# Editing a nanobody against hydroxymyristoyl-ACP dehydratase

A glutamine sits amid hydrophobic side chains on a helix of Aeromonas hydroxymyristoyl-ACP dehydratase, where it hydrogen-bonds to the backbone of the starting nanobody's CDR1 and CDR2 loops. All structures and outcomes here are computed rather than measured, so real binding may differ.

Target: MDSSLLPALLARQVTSDGVQLLLHLSADLPWFAGHFPGAPLLPGVTQLQLAIHFARAEKLFTGEFQGMDQLKFQRPLRPDDRCWLILRAHGDGQLRFEYRLGSAEDVDTLPLASNGRVKLS

Starting nanobody: QVQLVETGGGLVQPGGSLRLSCTASGFTFSLNIMTWYRQAPGKQRELVAVIMALGGLSNYTDSVRGRFTISRDNTKNMVYLQMNSLKPEDTAVYYCNVLNEDSWGQGTQVTVSS

Backbone model:
């Protein structure tokens, strides 16, 4: 139960402007339920909330939510997918996130699932 | 420092209702996933409900689904648990928390008994 509230962290790599996290989206995650019976998907708002959660856990930002933009959800994230969550923080109060499908370490070769920008104070 | 204050517990008969409240401070409430847990005597603390900050998505453990409702008010830094159709097995101390926080409040006692 408790371990199924967040994606499992399979790998963590520090980058020059943030961190990238290899996640396993367990089918038991509570966020798949009710989001299209027969074709479960990780909701876009859940992807955003998890990006913020992990960025805070990685201490990439301080402050309060001021907005978001440049959100694109191009490919679904499905139960049991493995994906990289790429988090980039800039000194101007912005957090950028990307989800990329797959587990290869050369993340730029992986299909982009979603990305966006979170504005923080 | 994270501070969590639970209120609203009490003694209620089976089939009754209670509304628990949680005041949270010491962190940015509007960005954090909030939870309710409970601990019955002699048992481990168990997750009851969870609610996201964004979009309001929530979920529940199977034993309370359809009877309990978690909600939040980000303007007041409050989380609520509406408990309906209470059963004796819901008797426990109830705790709110921010997801993955190791510190806990005092909790609020809910006792369901005839």
């Amino acid at each position: 139960m408790d371990s199924s509230l967040l994606p499992a962290l399979l790998a963590r790599q520090v980058t020059s402007d943030g961190v990238q996290l290899l996640l396993h989206l367990s089918a038991d995650l509570p966020w798949f339920a009710g989001h299209f019976p027969g074709a479960p998907l990780l909701p876009g708002v859940t992807q955003l909330q998890l990006a913020i959660h992990f960025a805070r856990a990685e201490k990439l930002f301080t402050g309060e939510f001021q907005g978001m933009d440049q959100l694109k959800f191009q490919r679904p994230l499905r139960p049991d997918d493995r994906c990289w969550l790429i988090l980039r923080a800039h000194g101007d109060g912005q957090l950028r996130f990307e989800y990329r499908l797959g587990s290869a370490e050369d993340v730029d070769t992986l299909p982009l699932a979603s990305n966006g920008r979170v504005k923080l104070s | 420092q994270v501070q969590l204050v639970e209120t609203g517990g009490g003694l209620v008969q089976p089939g009754g209702s209670l509304r628990l409240s949680c005041t949270a401070s010491g962190f940015t409430f509007s960005l954090n996933i909030m939870t309710w847990y409970r601990q019955a005597p002699g048992k481990q603390r168990e997750l009851v409900a969870v609610i996201m900050a964004l979009g309001g998505l929530s979920n529940y453990t199977d034993s309370v689904r359809g009877r309990f409702t978690i909600s939040r008010d980000n303007t007041k830094n409050m989380v609520y648990l509406q408990m309906n159709s209470l059963k004796p097995e819901d008797t426990a101390v109830y705790y709110c928390n921010v997801l993955n926080e190791d510190s806990w409040g005092q909790g609020t006692q809910v006792t369901v008994s005839s």

Numbering is sequential along each chain, with no antibody scheme, making that target glutamine Gln49. Every edit is to the binder, and each round is compared with the baseline, the best design so far.

## 1. T28R and A53I

What do larger side chains in CDR1 and CDR2, T28R and A53I, do?

Result: Predicted affinity falls. In the baseline, Thr28 rests against target Glu64 and the Ala53 backbone hydrogen-bonds to target Gln49. The variant cannot be placed reliably, so its contacts are unknown, and neither edit can be singled out.

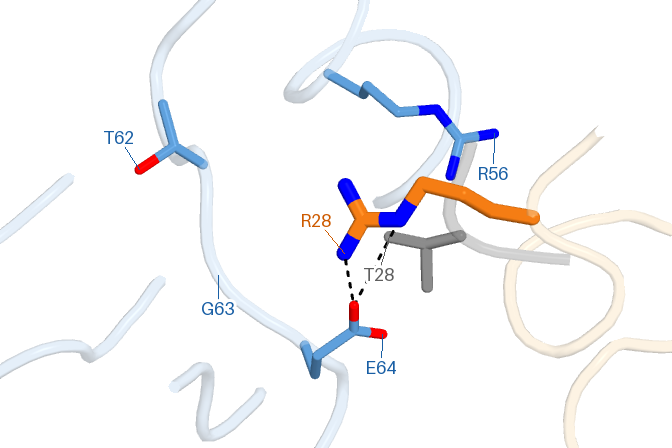
T28R, with the old side chain gray, the new one orange, and target Arg56 and Glu64 blue. Dashes in these pictures mark polar contacts in a single prediction; only those that persist from model to model count as bonds in the text.

## 2. I33T

How does a more polar CDR1 residue, I33T, fare?

Result: The variant is predicted to bind worse. Binder Ile33 lies against target Gln49. Threonine keeps the branching but offers less nonpolar surface, which may matter here, though no dependable arrangement of the complex confirms this.

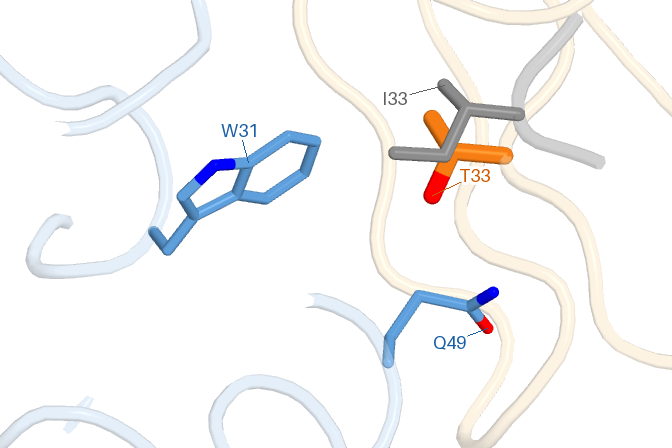
I33T beside target Trp31 and Gln49.

## 3. L31H and L99M

What follows from L31H in CDR1 with L99M in CDR3?

Result: The pair is predicted to destabilize the complex. Binder Leu31 nestles among target Ile52, Phe61, Glu64 and Phe65, while binder Leu99 meets target Leu5, Leu6 and His53. Polar histidine may suit its largely hydrophobic surroundings poorly, but the new geometry is uncertain and methionine could also contribute.

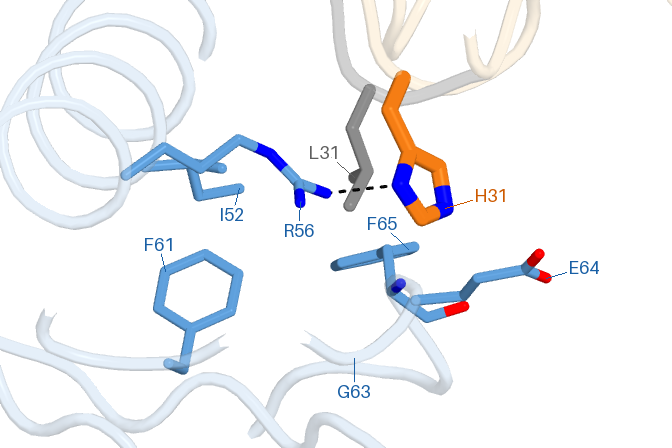
L31H among target Ile52, Phe61 and Phe65.

## 4. A53I

What does the CDR2 edit A53I do alone?

Result: The modelled interaction gets weaker. A bulky side chain may crowd the spot where binder Ala53 offers its backbone to target Gln49. That remains an inference, since the variant has no trustworthy placement.

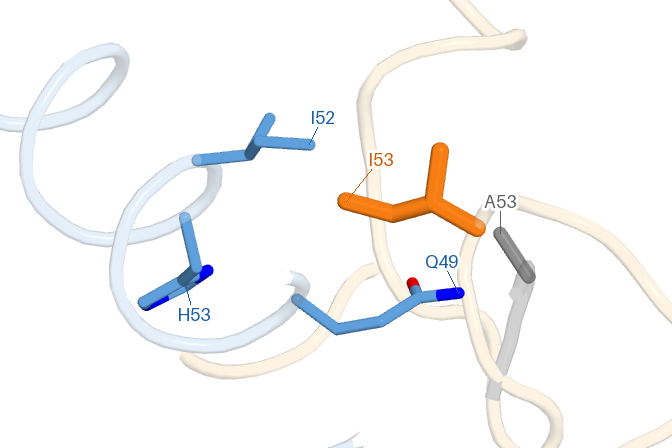
A53I near target Gln49, Ile52 and His53.

## 5. I33G and A53E

What if I33G removes a side chain while A53E adds a charge?

Result: These edits are predicted to impair binding. Both original residues contact target Gln49. Glycine would give up packing and glutamate is costly to bury, but the model is too unsure of the complex to support either explanation.

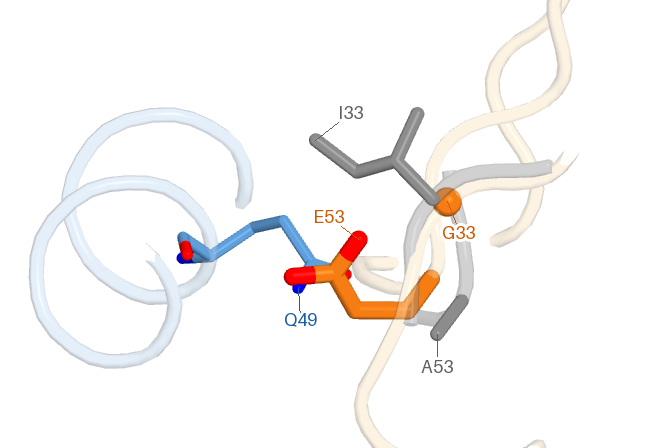
I33G and A53E, laid onto the earlier design's pose, beside target Gln49.

## 6. L54I and L99V

How does replacing leucines in CDR2 and CDR3, L54I and L99V, turn out?

Result: Predicted affinity rises, and both edits enter the baseline. Binder Ile54 keeps the backbone hydrogen bond to target Gln49 while its packing shifts from target Leu48 and Gln49 to Phe65. Binder Val99 holds target Leu5 and Leu6 but leaves His53. Branching nearer the backbone may fit these surfaces better, though this round cannot divide the credit.

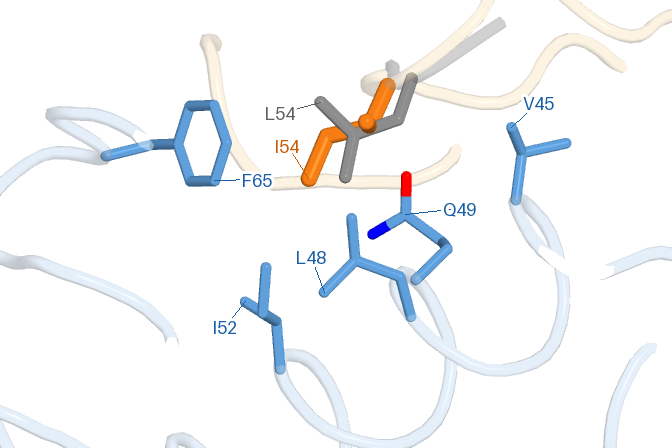
L54I near target Leu48, Gln49 and Phe65.

## 7. L31I

Does moving a side-chain branch in CDR1, L31I, matter?

Result: The edit is predicted to stabilize the complex and is carried forward. In the baseline, Leu31 touches target Arg56 and Phe65. Isoleucine also reaches target Ile52, Phe61 and Glu64, preserving the backbone bond to Gln49. The isomers are similarly hydrophobic, so shape probably explains the gain.

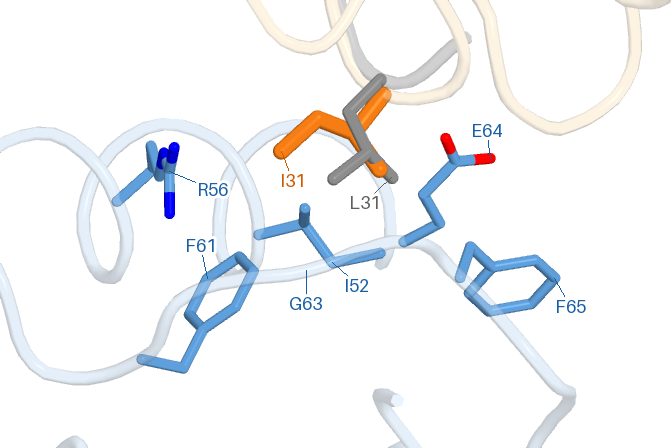
L31I among target Ile52, Arg56, Phe61 and Phe65.

## 8. T28P and S30F

What happens when T28P and S30F bring rings into CDR1?

Result: Predicted affinity falls sharply. Binder Thr28 and Ser30 hydrogen-bond to target Arg56 and Glu64, respectively. Proline merely leans on Arg56, and phenylalanine on target Phe65. That packing apparently fails to replace the polar bonds, and proline may also constrain the loop.

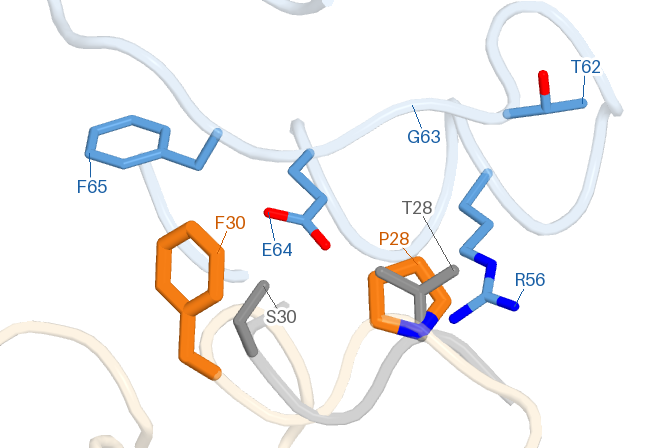
T28P and S30F near target Arg56, Glu64 and Phe65.

## 9. I33V and L57P

How does I33V in CDR1 combine with L57P in CDR2?

Result: The variant is predicted to bind far worse. Binder Ile33 contacts target Gln49, and binder Leu57 covers target His35, Pro43 and Val45. Both replacements have less reach, and proline could distort CDR2, but no reliable structure emerges to show the cause.

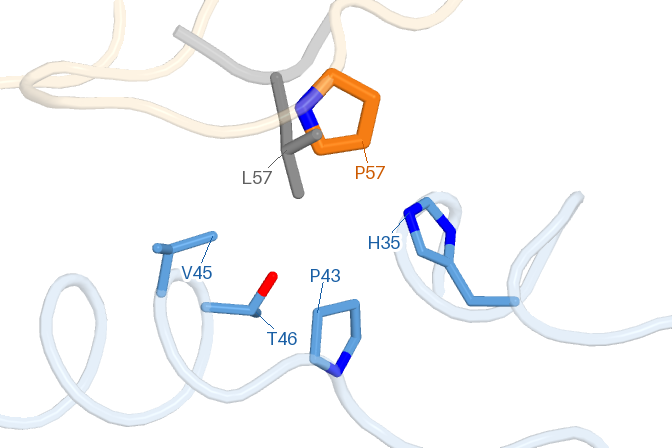
L57P, laid onto the earlier design's pose, near target His35, Pro43 and Val45.

## 10. I31V

What does trimming a carbon with I31V do?

Result: The modelled interaction weakens. Valine retains the backbone bond to target Gln49 and contact with Ile52, Arg56 and Phe65, but loses Phe61 and Glu64. Alongside round 7, this suggests that both isoleucine's length and its branching matter.

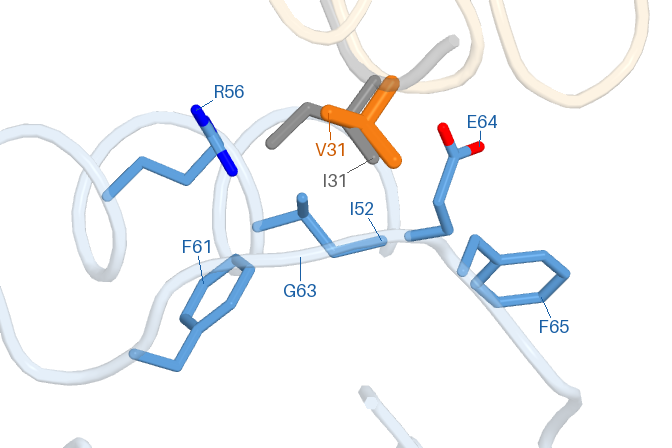
I31V among target Ile52, Phe61, Glu64 and Phe65.

## 11. N59R

How does a long, positively charged CDR2 residue, N59R, fare?

Result: The design is predicted to bind far better and becomes the baseline. Binder Asn59 touches target Pro30 and hydrogen-bonds to its backbone. Arginine bonds to the backbones of target Pro30, Trp31 and Ala33, and lies against Pro30 and Trp31. Its reach and its guanidinium group, a rich hydrogen-bond donor, likely suit this stretch of carbonyls.

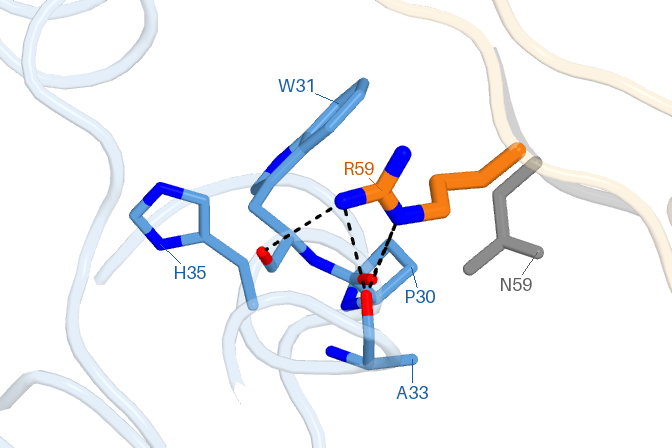
N59R beside target Pro30, Trp31 and Ala33.

## 12. I54N and L57F

What comes of an amide and an aromatic ring in CDR2, I54N and L57F?

Result: Together they are predicted to destabilize the complex greatly. Binder Ile54 sits against target Leu48, Ile52 and Phe65, and binder Leu57 against target Trp31, Pro43 and Val45. Asparagine may be too polar or phenylalanine too bulky, though the variant's own contacts are unresolved.

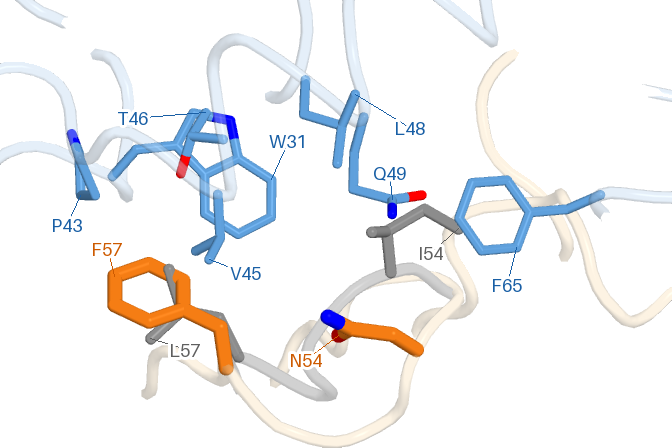
I54N and L57F near target Trp31, Val45, Leu48 and Phe65.

## 13. V99L

What if V99L returns leucine to CDR3?

Result: Predicted affinity drops. Both residues touch target Leu5 and Leu6, but leucine lacks valine's contact with target Asp2. This isolates part of round 6 and suggests that the compact valine fits better.

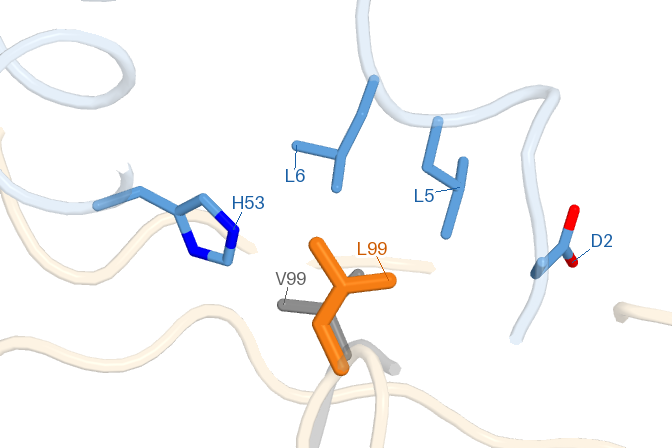
V99L near target Asp2, Leu5 and Leu6.

## 14. A53G

Does removing a methyl group with A53G matter?

Result: The edit is predicted to impair binding. The backbone bond to target Gln49 survives, and binder Ile54 even gains packing there, so contacts do not explain the loss. Glycine may loosen the loop, whereas alanine could steady it without isoleucine's bulk.

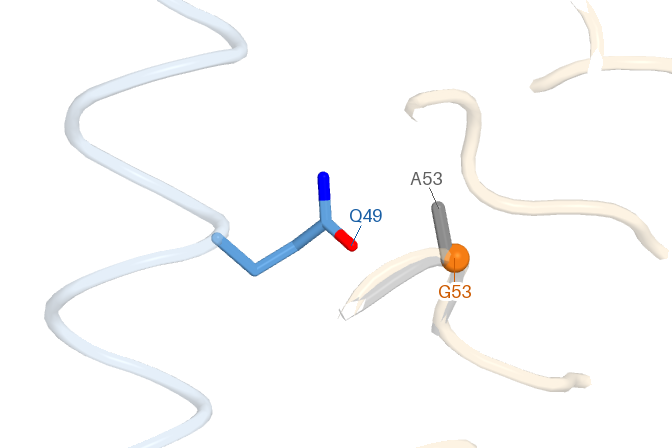
A53G beside target Gln49.

## 15. T28Q and N100G

What do T28Q in CDR1 and N100G in CDR3 do together?

Result: Predicted affinity is about unchanged, and the baseline stays. Binder Gln28 trades contact with target Glu64 for a hydrogen bond to the Phe65 backbone. Binder Gly100 loses a backbone bond to target Asp2 and only grazes His53. Elsewhere in the binder, Asn32 gains a bond to target Arg56, Ile54 settles against target Gln49, and Val99 leaves target Leu5. Gains and losses may cancel.

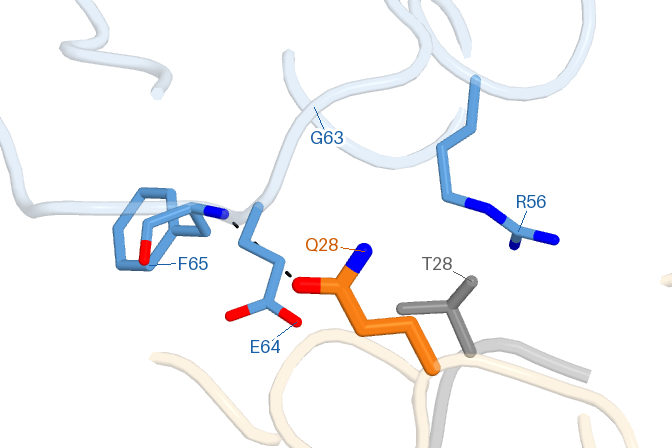
T28Q near target Arg56, Glu64 and Phe65.

## 16. N32S and N100G

What if N100G is paired with N32S in CDR1?

Result: The modelled interaction gets stronger, and both edits are kept. The contacts do not explain why. Neither asparagine nor serine at binder position 32 touches the target steadily, and Gly100 gives up the backbone bond to target Asp2, just brushing it and His53. Binder Tyr37 also loses its bond to Asp2, and Val99 its contact with target Leu5. Neither edit is tested alone.

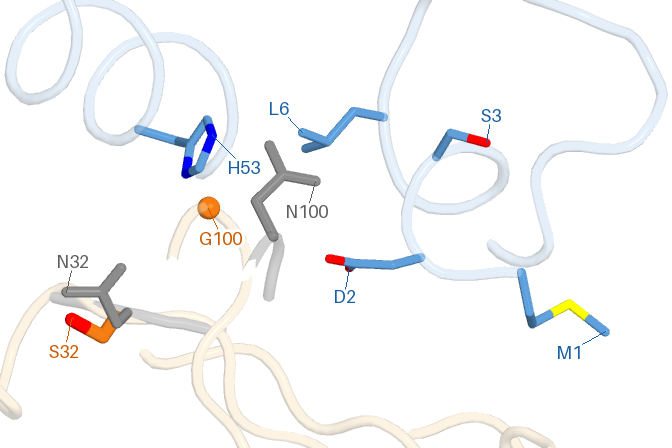
N32S and N100G with target Asp2, Leu6 and His53.

## 17. I54L and R59N

What follows when I54L and R59N restore the starting CDR2?

Result: The variant is predicted to bind much worse. Binder Asn59 keeps target Pro30 but loses Trp31 and Ala33, while binder Leu54 swaps packing against target Ile52 for Gln49. New contacts from binder Ser32 to target Arg56 and binder Tyr37 to target Met1 evidently do not compensate. Round 11 suggests that losing arginine matters, though leucine may contribute.

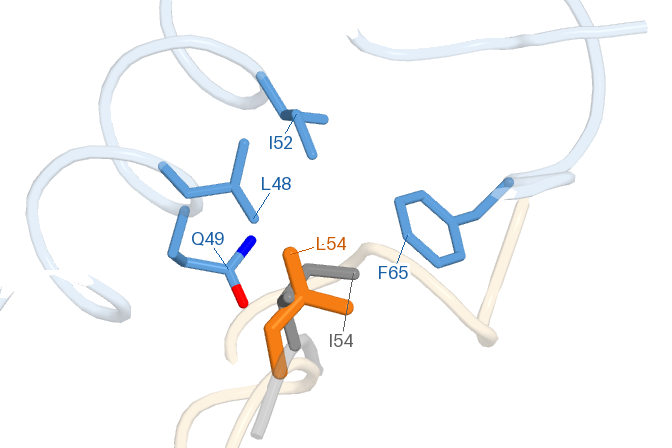
I54L among target Leu48, Gln49, Ile52 and Phe65.

## What this target wants

The best design comes from round 16 and carries L31I, N32S, L54I, N59R, L99V and N100G. It is predicted to bind far better than the start, with a confidently modelled interface.

Final nanobody: QVQLVETGGGLVQPGGSLRLSCTASGFTFSISIMTWYRQAPGKQRELVAVIMAIGGLSRYTDSVRGRFTISRDNTKNMVYLQMNSLKPEDTAVYYCNVVGEDSWGQGTQVTVSS

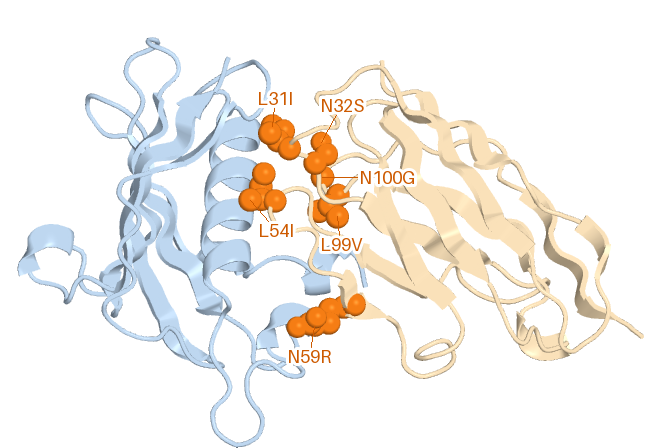
The final complex, with the target pale blue, the binder pale orange and side chains that differ from the start as orange spheres.

The predictions favor a binder whose backbone at positions 31, 53 and 54 hydrogen-bonds to target Gln49, surrounded by closely fitting hydrophobic side chains. They prefer isoleucine at 31, facing target Ile52, Phe61 and Phe65, along with alanine at 53 and valine at 99. The largest predicted gain from a single edit comes from arginine at 59, which reaches the target backbone around Pro30 and Ala33.

Binder Ile33, Val50, Met52, Ile54 and Leu57 supply further nonpolar packing, although Ile54, like Ser32 and Gly100, is supported only in combination. The predictions disfavor threonine at 33 and either isoleucine or glycine at 53. With less certainty, because those edits come in pairs, they also argue against polar residues at 31 or 54, proline or phenylalanine at 57, and trading the hydroxyls at 28 and 30 for nonpolar rings.